Nanobody design against a helical face of a YciI family protein

How does a nanobody hold on to a surface made mostly of helices, where small alanines lie among aromatic rings and polar or charged groups? It must cover the nonpolar parts without stranding the polar ones, which give up their water on binding. Our target is a YciI family protein from Mucilaginibacter, possibly just one domain of it.

Target sequence: MQYIVTGYDFTDEGAVQRRLNVRPHHLDFARATKAAGNLISAAAILNEEGNAVGSVMFLQFETEEELNAWKSAEPYVTQGVWETVDVKPARVADL

Starting nanobody: QVQLVESGGGLVQPRGSLRLSCAASGFTSDRIMMSWYRQAPGKEREMVSTIIFGIGLTNYSDSVKGRFTISRDNAKNTVYLHMNSLKPEDTAVYYCNALQRGENPWGQGTQVTVSS

Computation supplies every structure here, and every verdict on whether a mutation strengthens, weakens or maintains binding; nothing is measured. Residues are numbered sequentially along each chain, with no antibody scheme. All mutations are in the binder, and each variant is built from and compared with the incumbent, the best design so far.

Problem: What happens when CDR3 receives p.Asn97Tyr and p.Gln100Ser?

Solution: Predicted affinity is much lower. In the starting design, binder Asn97 only grazes target His25, while Gln100 hydrogen-bonds through its backbone to target Gln79. The variant cannot be placed reliably. Serine can offer the same backbone bond, so crowding by tyrosine is a plausible but unproven cause.

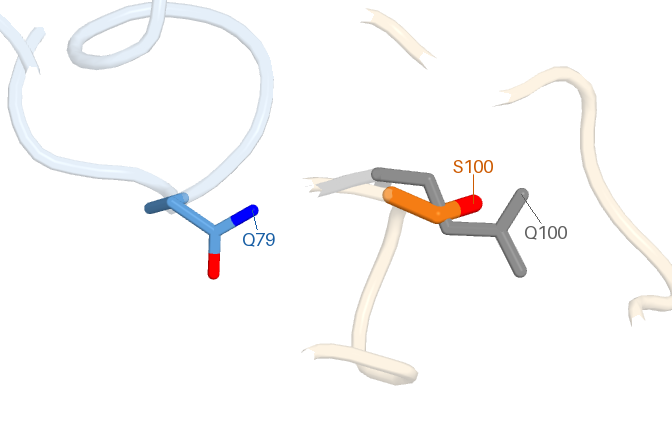
The p.Gln100Ser mutation by target Gln79, overlaid on the earlier pose, with the old side chain gray, the new one orange and the target blue. The close-ups each come from a single predicted structure, whose polar contacts are dashed; a bond that most other predictions lack is treated as absent in the text.

Problem: How does p.Ile52Leu in CDR2 fare alongside p.Glu103Phe in CDR3?

Solution: This variant is a far poorer predicted binder, with no dependable binding mode. Binder Ile52 normally rests against target Phe29, and Glu103 just brushes target Gln79. Leucine branches differently and may fit the ring less well, though exchanging a charge for an aromatic group could matter as much.

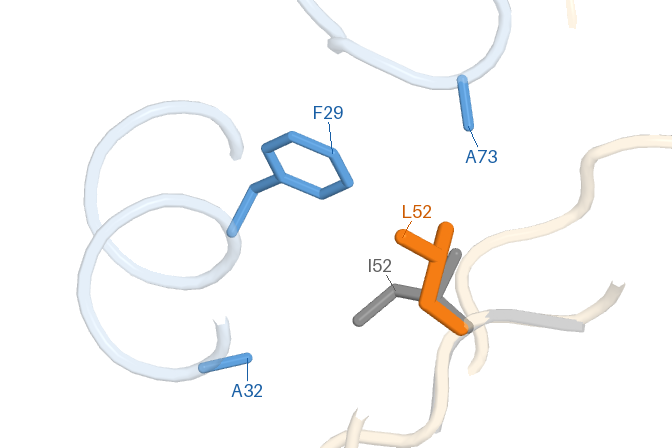
The p.Ile52Leu mutation near target Phe29, Ala32 and Ala73.

Problem: What follows from p.Met33Ala in CDR1 and p.Asn59Lys in CDR2?

Solution: The pair is predicted to diminish binding sharply, and the pose becomes uncertain. Binder Met33 spans target His25, Asp28 and Phe29, a reach that alanine lacks. Binder Asn59 lies against target Arg31 and Ala32, where lysine might suffer repulsion from the arginine.

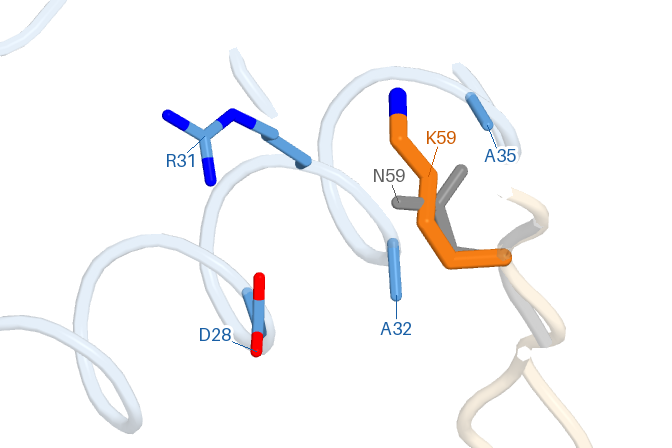
The p.Asn59Lys mutation, overlaid on the earlier pose, near target Asp28, Arg31 and Ala32.

Problem: What do p.Ile55Leu in CDR2 and p.Arg101Pro in CDR3 do together?

Solution: They are predicted to boost binding, and both pass into the new incumbent. Binder Leu55 keeps isoleucine's nonpolar partners, target Phe29, Ala69 and Trp70. Binder Arg101 only skims target Thr78 and Gln79, whereas Pro101 settles against Thr78 and may stiffen the loop. The gain, which neither mutation can claim alone, comes despite binder Arg31 leaving target Ala69 and binder Leu57 loosening from target Ala32 and Thr33.

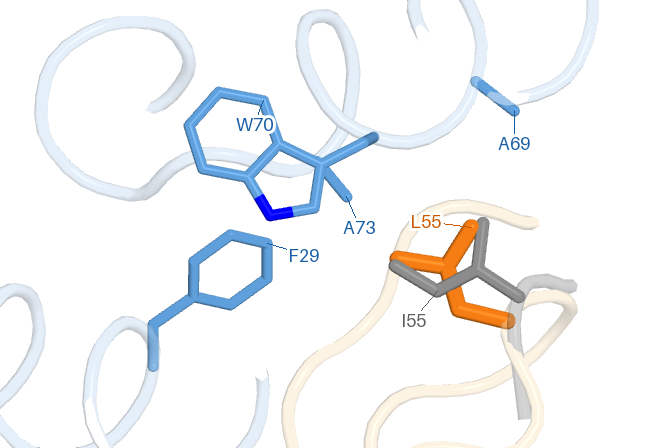
The p.Ile55Leu mutation among target Phe29, Ala69, Trp70 and Ala73.

Problem: Where do p.Arg31Leu in CDR1 and p.Leu57Trp in CDR2 take us?

Solution: The variant is greatly inferior by the score. Binder Arg31 lies on target Ser72 and Ala73, but leucine finds no lasting partner. Binder Trp57 turns leucine's light touches into packing against target Ala32, Thr33, Ala36, Asn38 and Trp70, and also reaches Phe61. Despite further new contacts, binder Met33 loses target Asp28 and binder Pro101 loses target Thr78. The large ring may gain its place by disturbing the fit elsewhere.

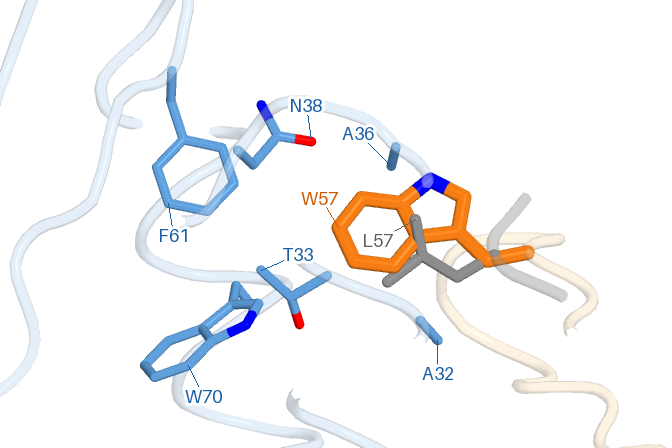
The p.Leu57Trp mutation with target Ala32, Thr33, Ala36, Asn38, Phe61 and Trp70.

Problem: How does the incumbent respond to p.Arg31Gly in CDR1 with p.Asn104Phe in CDR3?

Solution: It is predicted to bind more weakly. Binder Gly31 gives up arginine's contacts. Binder Phe104 meets target Val22, His25 and Gln79, but cannot form asparagine's hydrogen bond to His25, which may be the costlier loss. Some contacts appear elsewhere, while binder Met47 and Pro101 slip off target Asp28 and Thr78, respectively.

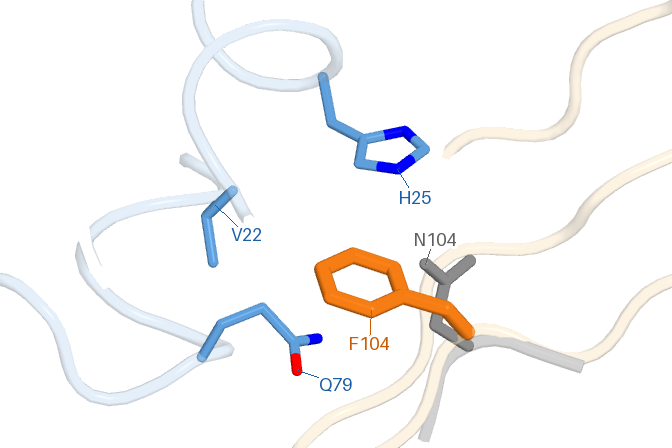
The p.Asn104Phe mutation beside target Val22, His25 and Gln79.

Problem: What if p.Asn104Phe is paired with p.Met33Val in CDR1?

Solution: Predicted affinity is far lower, and no trustworthy pose emerges. Binder Met33 here reaches target His25, Asp28, Phe29 and Pro75, and valine is probably too short to do so. With the Asn104 hydrogen bond also removed, target His25 stands to lose both packing and a polar partner.

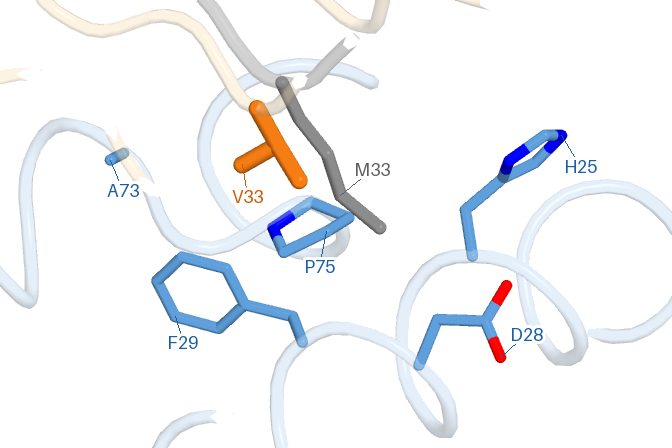
The p.Met33Val mutation facing target His25, Asp28, Phe29 and Pro75.

Problem: What comes of p.Thr28Ile and p.Arg31Gly, both in CDR1?

Solution: The variant is a better predicted binder and becomes the incumbent, carrying both mutations forward. Binder position 28 has no persistent target contact before or after, and Gly31 only grazes target Ala73, where arginine covers Ser72 and Ala73. The contacts do not explain the gain. Since glycine appears in both a better and a poorer variant, its companion mutation seems to matter.

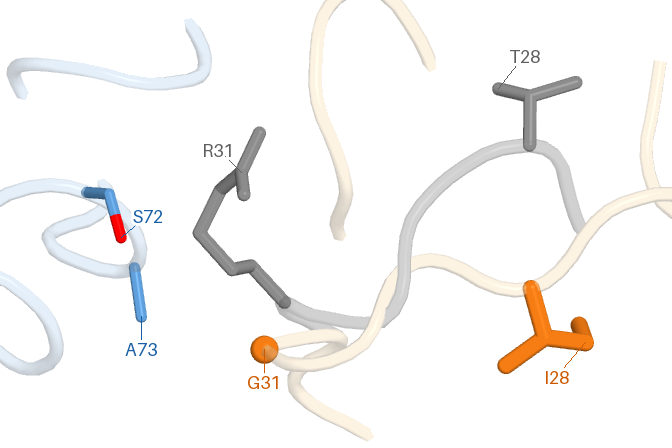
The p.Arg31Gly and p.Thr28Ile mutations, with target Ser72 and Ala73.

Problem: How do p.Met33Val and p.Asn104Phe behave in this new background?

Solution: Predicted binding is again much weaker, with the placement unresolved. Binder Met33 on target His25, Asp28 and Phe29, and the Asn104 bond to target His25, are given up as before. The altered CDR1 does not compensate.

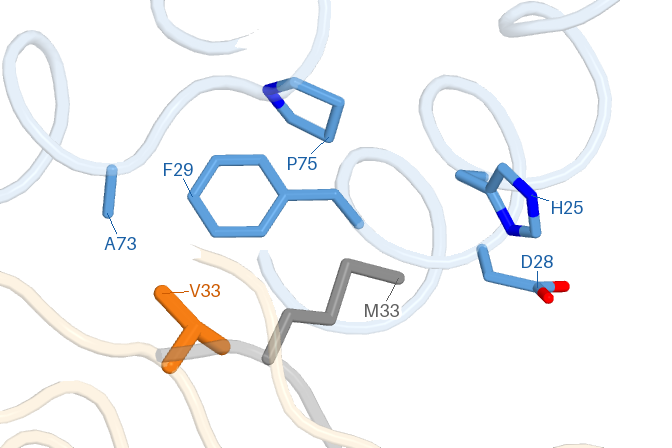
The p.Met33Val mutation with target His25, Asp28, Phe29, Ala73 and Pro75.

Problem: What is the effect of p.Ile52Thr in CDR2 with p.Gly102Glu in CDR3?

Solution: A far poorer predicted binder results, without a credible pose. Threonine brings a hydroxyl to where binder Ile52 meets the nonpolar target Phe29. Binder Gly102 makes a main-chain hydrogen bond with the backbone of target Thr78, a close approach that a side chain could obstruct.

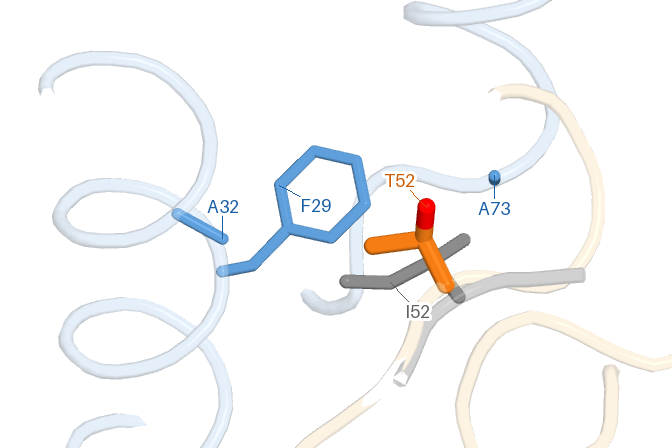
The p.Ile52Thr mutation, overlaid on the earlier pose, near target Phe29, Ala32 and Ala73.

Problem: What about p.Leu57His in CDR2 and p.Asn97Phe in CDR3?

Solution: By the score, this variant is markedly inferior. The nanobody adopts a different pose: binder position 57 moves from target Ala32 to His25, and position 97 from the edge of target His25 to Ala69. Perhaps the original arrangement cannot accommodate one or both rings.

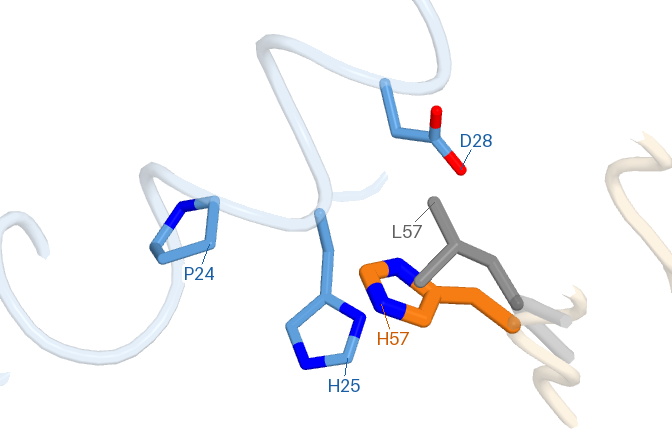
The p.Leu57His mutation near target Pro24, His25 and Asp28, with the old binder overlaid on the new pose.

Problem: How does CDR3 take p.Leu99Ile and p.Gly102Lys?

Solution: Predicted affinity falls steeply, and the model finds no convincing placement. Binder Leu99 nestles against target His25, Pro75 and Gln79. Isoleucine is similarly nonpolar but branches nearer the backbone, and lysine may hinder the approach of binder position 102 to target Thr78.

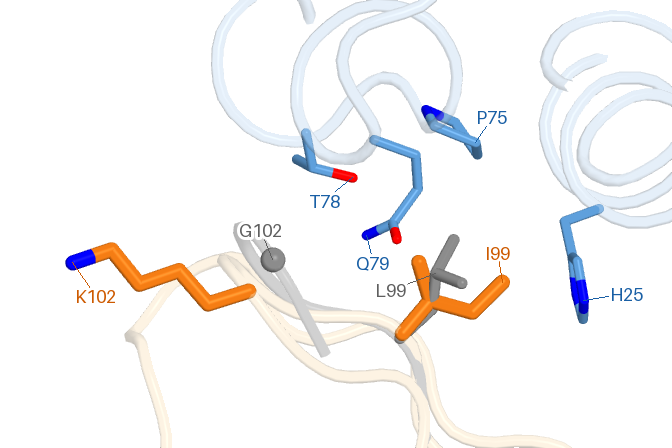
The p.Leu99Ile and p.Gly102Lys mutations, overlaid on the earlier pose, with target His25, Pro75, Thr78 and Gln79.

Problem: And p.Leu99Arg with p.Gly102Arg?

Solution: These are predicted to diminish binding greatly, leaving the pose in doubt. Long cationic chains replace both the leucine on target Pro75 and the glycine bonded to target Thr78. Their bulk and the cost of burying charge are likely obstacles.

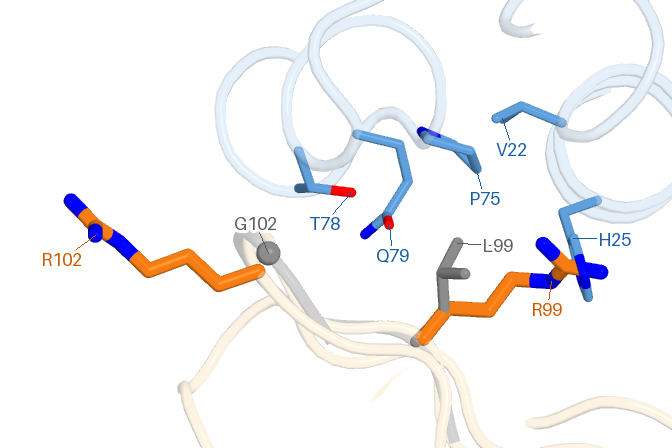
The p.Leu99Arg and p.Gly102Arg mutations, overlaid on the earlier pose, with target Val22, His25, Pro75, Thr78 and Gln79.

Problem: What results from p.Met33Thr in CDR1 and p.Gln100Ser in CDR3?

Solution: The variant is predicted to bind much more weakly. Binder Ser100 preserves the backbone bond to target Gln79, but Thr33 only brushes target Phe29 and Ala73, abandoning methionine's hold on His25 and Asp28. Binder Leu55 also leaves target Phe29. New contacts, including a hydrogen bond from binder Tyr37 to target Asp28, do not make up the difference, so suspicion falls on the shortened residue 33.

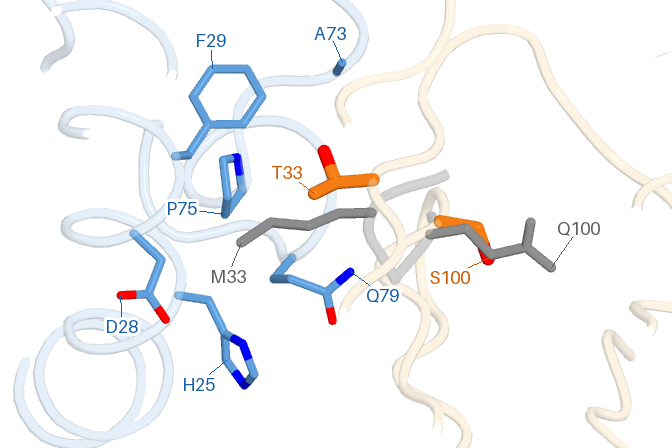
The p.Met33Thr and p.Gln100Ser mutations with target His25, Asp28, Phe29, Ala73 and Gln79.

Problem: How do p.Leu57Asn in CDR2 and p.Gly102Leu in CDR3 compare with the incumbent?

Solution: They are far inferior by the score, and yield no reliable pose. A polar amide replaces the leucine on target Ala32, and bulk arrives at the backbone bond to target Thr78. This time the side chain at binder position 102 is uncharged, hinting that size or backbone geometry matters there.

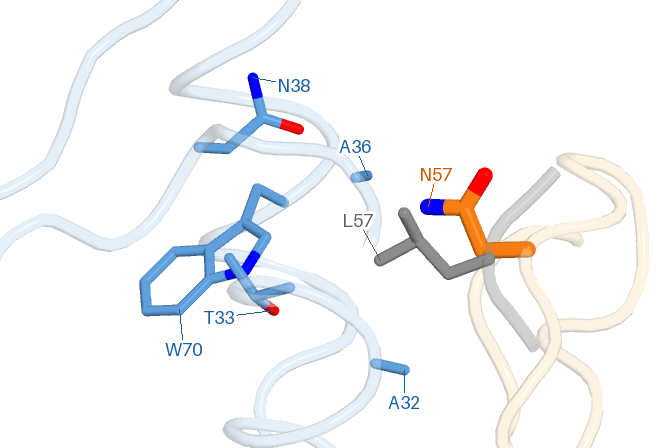
The p.Leu57Asn mutation, overlaid on the earlier pose, near target Ala32, Thr33, Ala36, Asn38 and Trp70.

Problem: What does p.Met33Val in CDR1 do in company with p.Leu99Asn in CDR3?

Solution: Predicted affinity is much lower, and the docking is uncertain. Binder Met33 and Leu99 both press on target His25. Shortening one and making the other polar probably strips away its nonpolar cover.

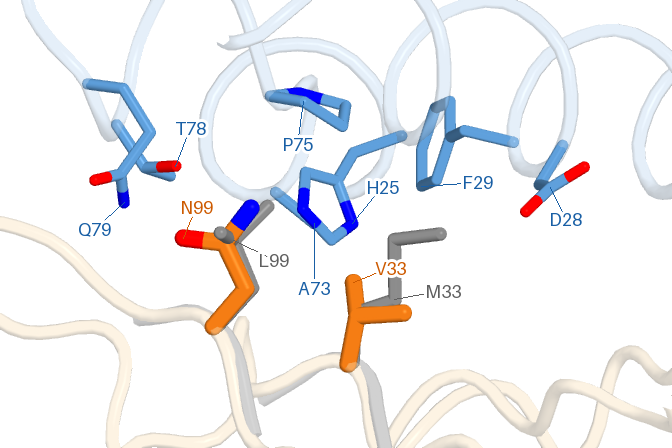
The p.Met33Val and p.Leu99Asn mutations, overlaid on the earlier pose, with target His25, Asp28, Phe29, Pro75 and Gln79.

Problem: What is the outcome of p.Asn59Tyr in CDR2 with p.Gly102Thr in CDR3?

Solution: This is a much poorer predicted binder, with no settled pose. Tyrosine may be too large for the place of binder Asn59 against target Arg31 and Ala32, and even threonine may crowd the backbone bond to target Thr78.

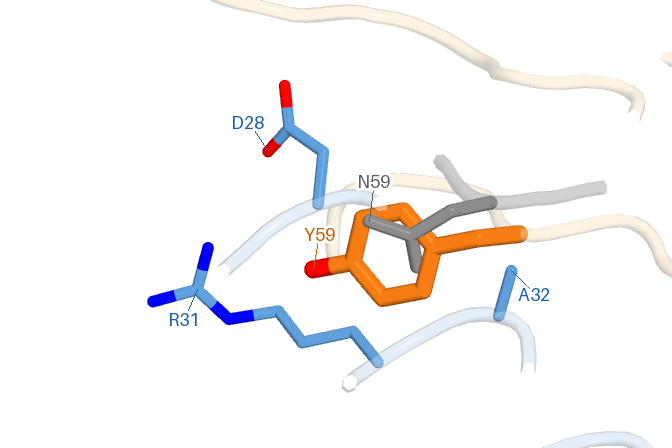
The p.Asn59Tyr mutation beside target Asp28, Arg31 and Ala32.

The best design overall carries p.Thr28Ile, p.Arg31Gly, p.Ile55Leu and p.Arg101Pro. It is predicted to bind more tightly than the starting nanobody, and its interface is modelled with moderate confidence.

Final nanobody: QVQLVESGGGLVQPRGSLRLSCAASGFISDGIMMSWYRQAPGKEREMVSTIIFGLGLTNYSDSVKGRFTISRDNAKNTVYLHMNSLKPEDTAVYYCNALQPGENPWGQGTQVTVSS

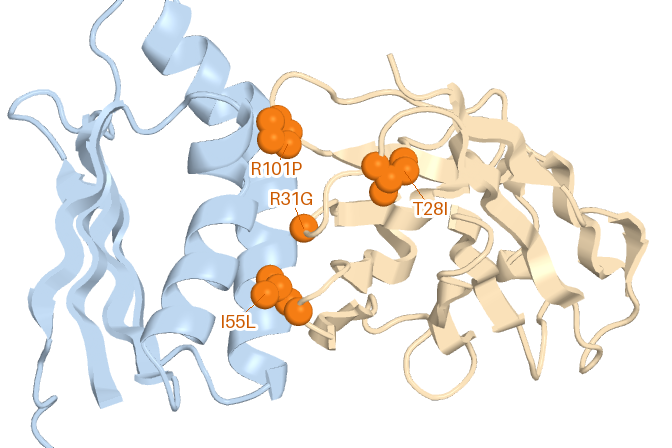
The final complex, with the target pale blue, the binder pale orange and side chains that differ from the start as orange spheres.

What, then, does this target want? Because the mutations come in pairs, preferences at single positions remain inferences. The predictions favor nonpolar cover around target His25 and Phe29: a long, flexible Met33, with Ile52, Leu55 and Leu99 in the binder. Around these, binder Met47 meets target Asp28, and the moderately sized Leu57 and Asn59 meet target Ala32. In CDR3 they favor Pro101 against target Thr78, backbone bonds from Gln100 and Gly102 to target Gln79 and Thr78, and a polar Asn104 for target His25.

They disfavor shortening binder residue 33, giving residue 102 a side chain, putting polar groups at 52 or 99, and adding aromatic rings at 57, 59, 97 or 104. Even swaps between leucine and isoleucine deserve caution, and extra contacts are no assurance of higher predicted affinity.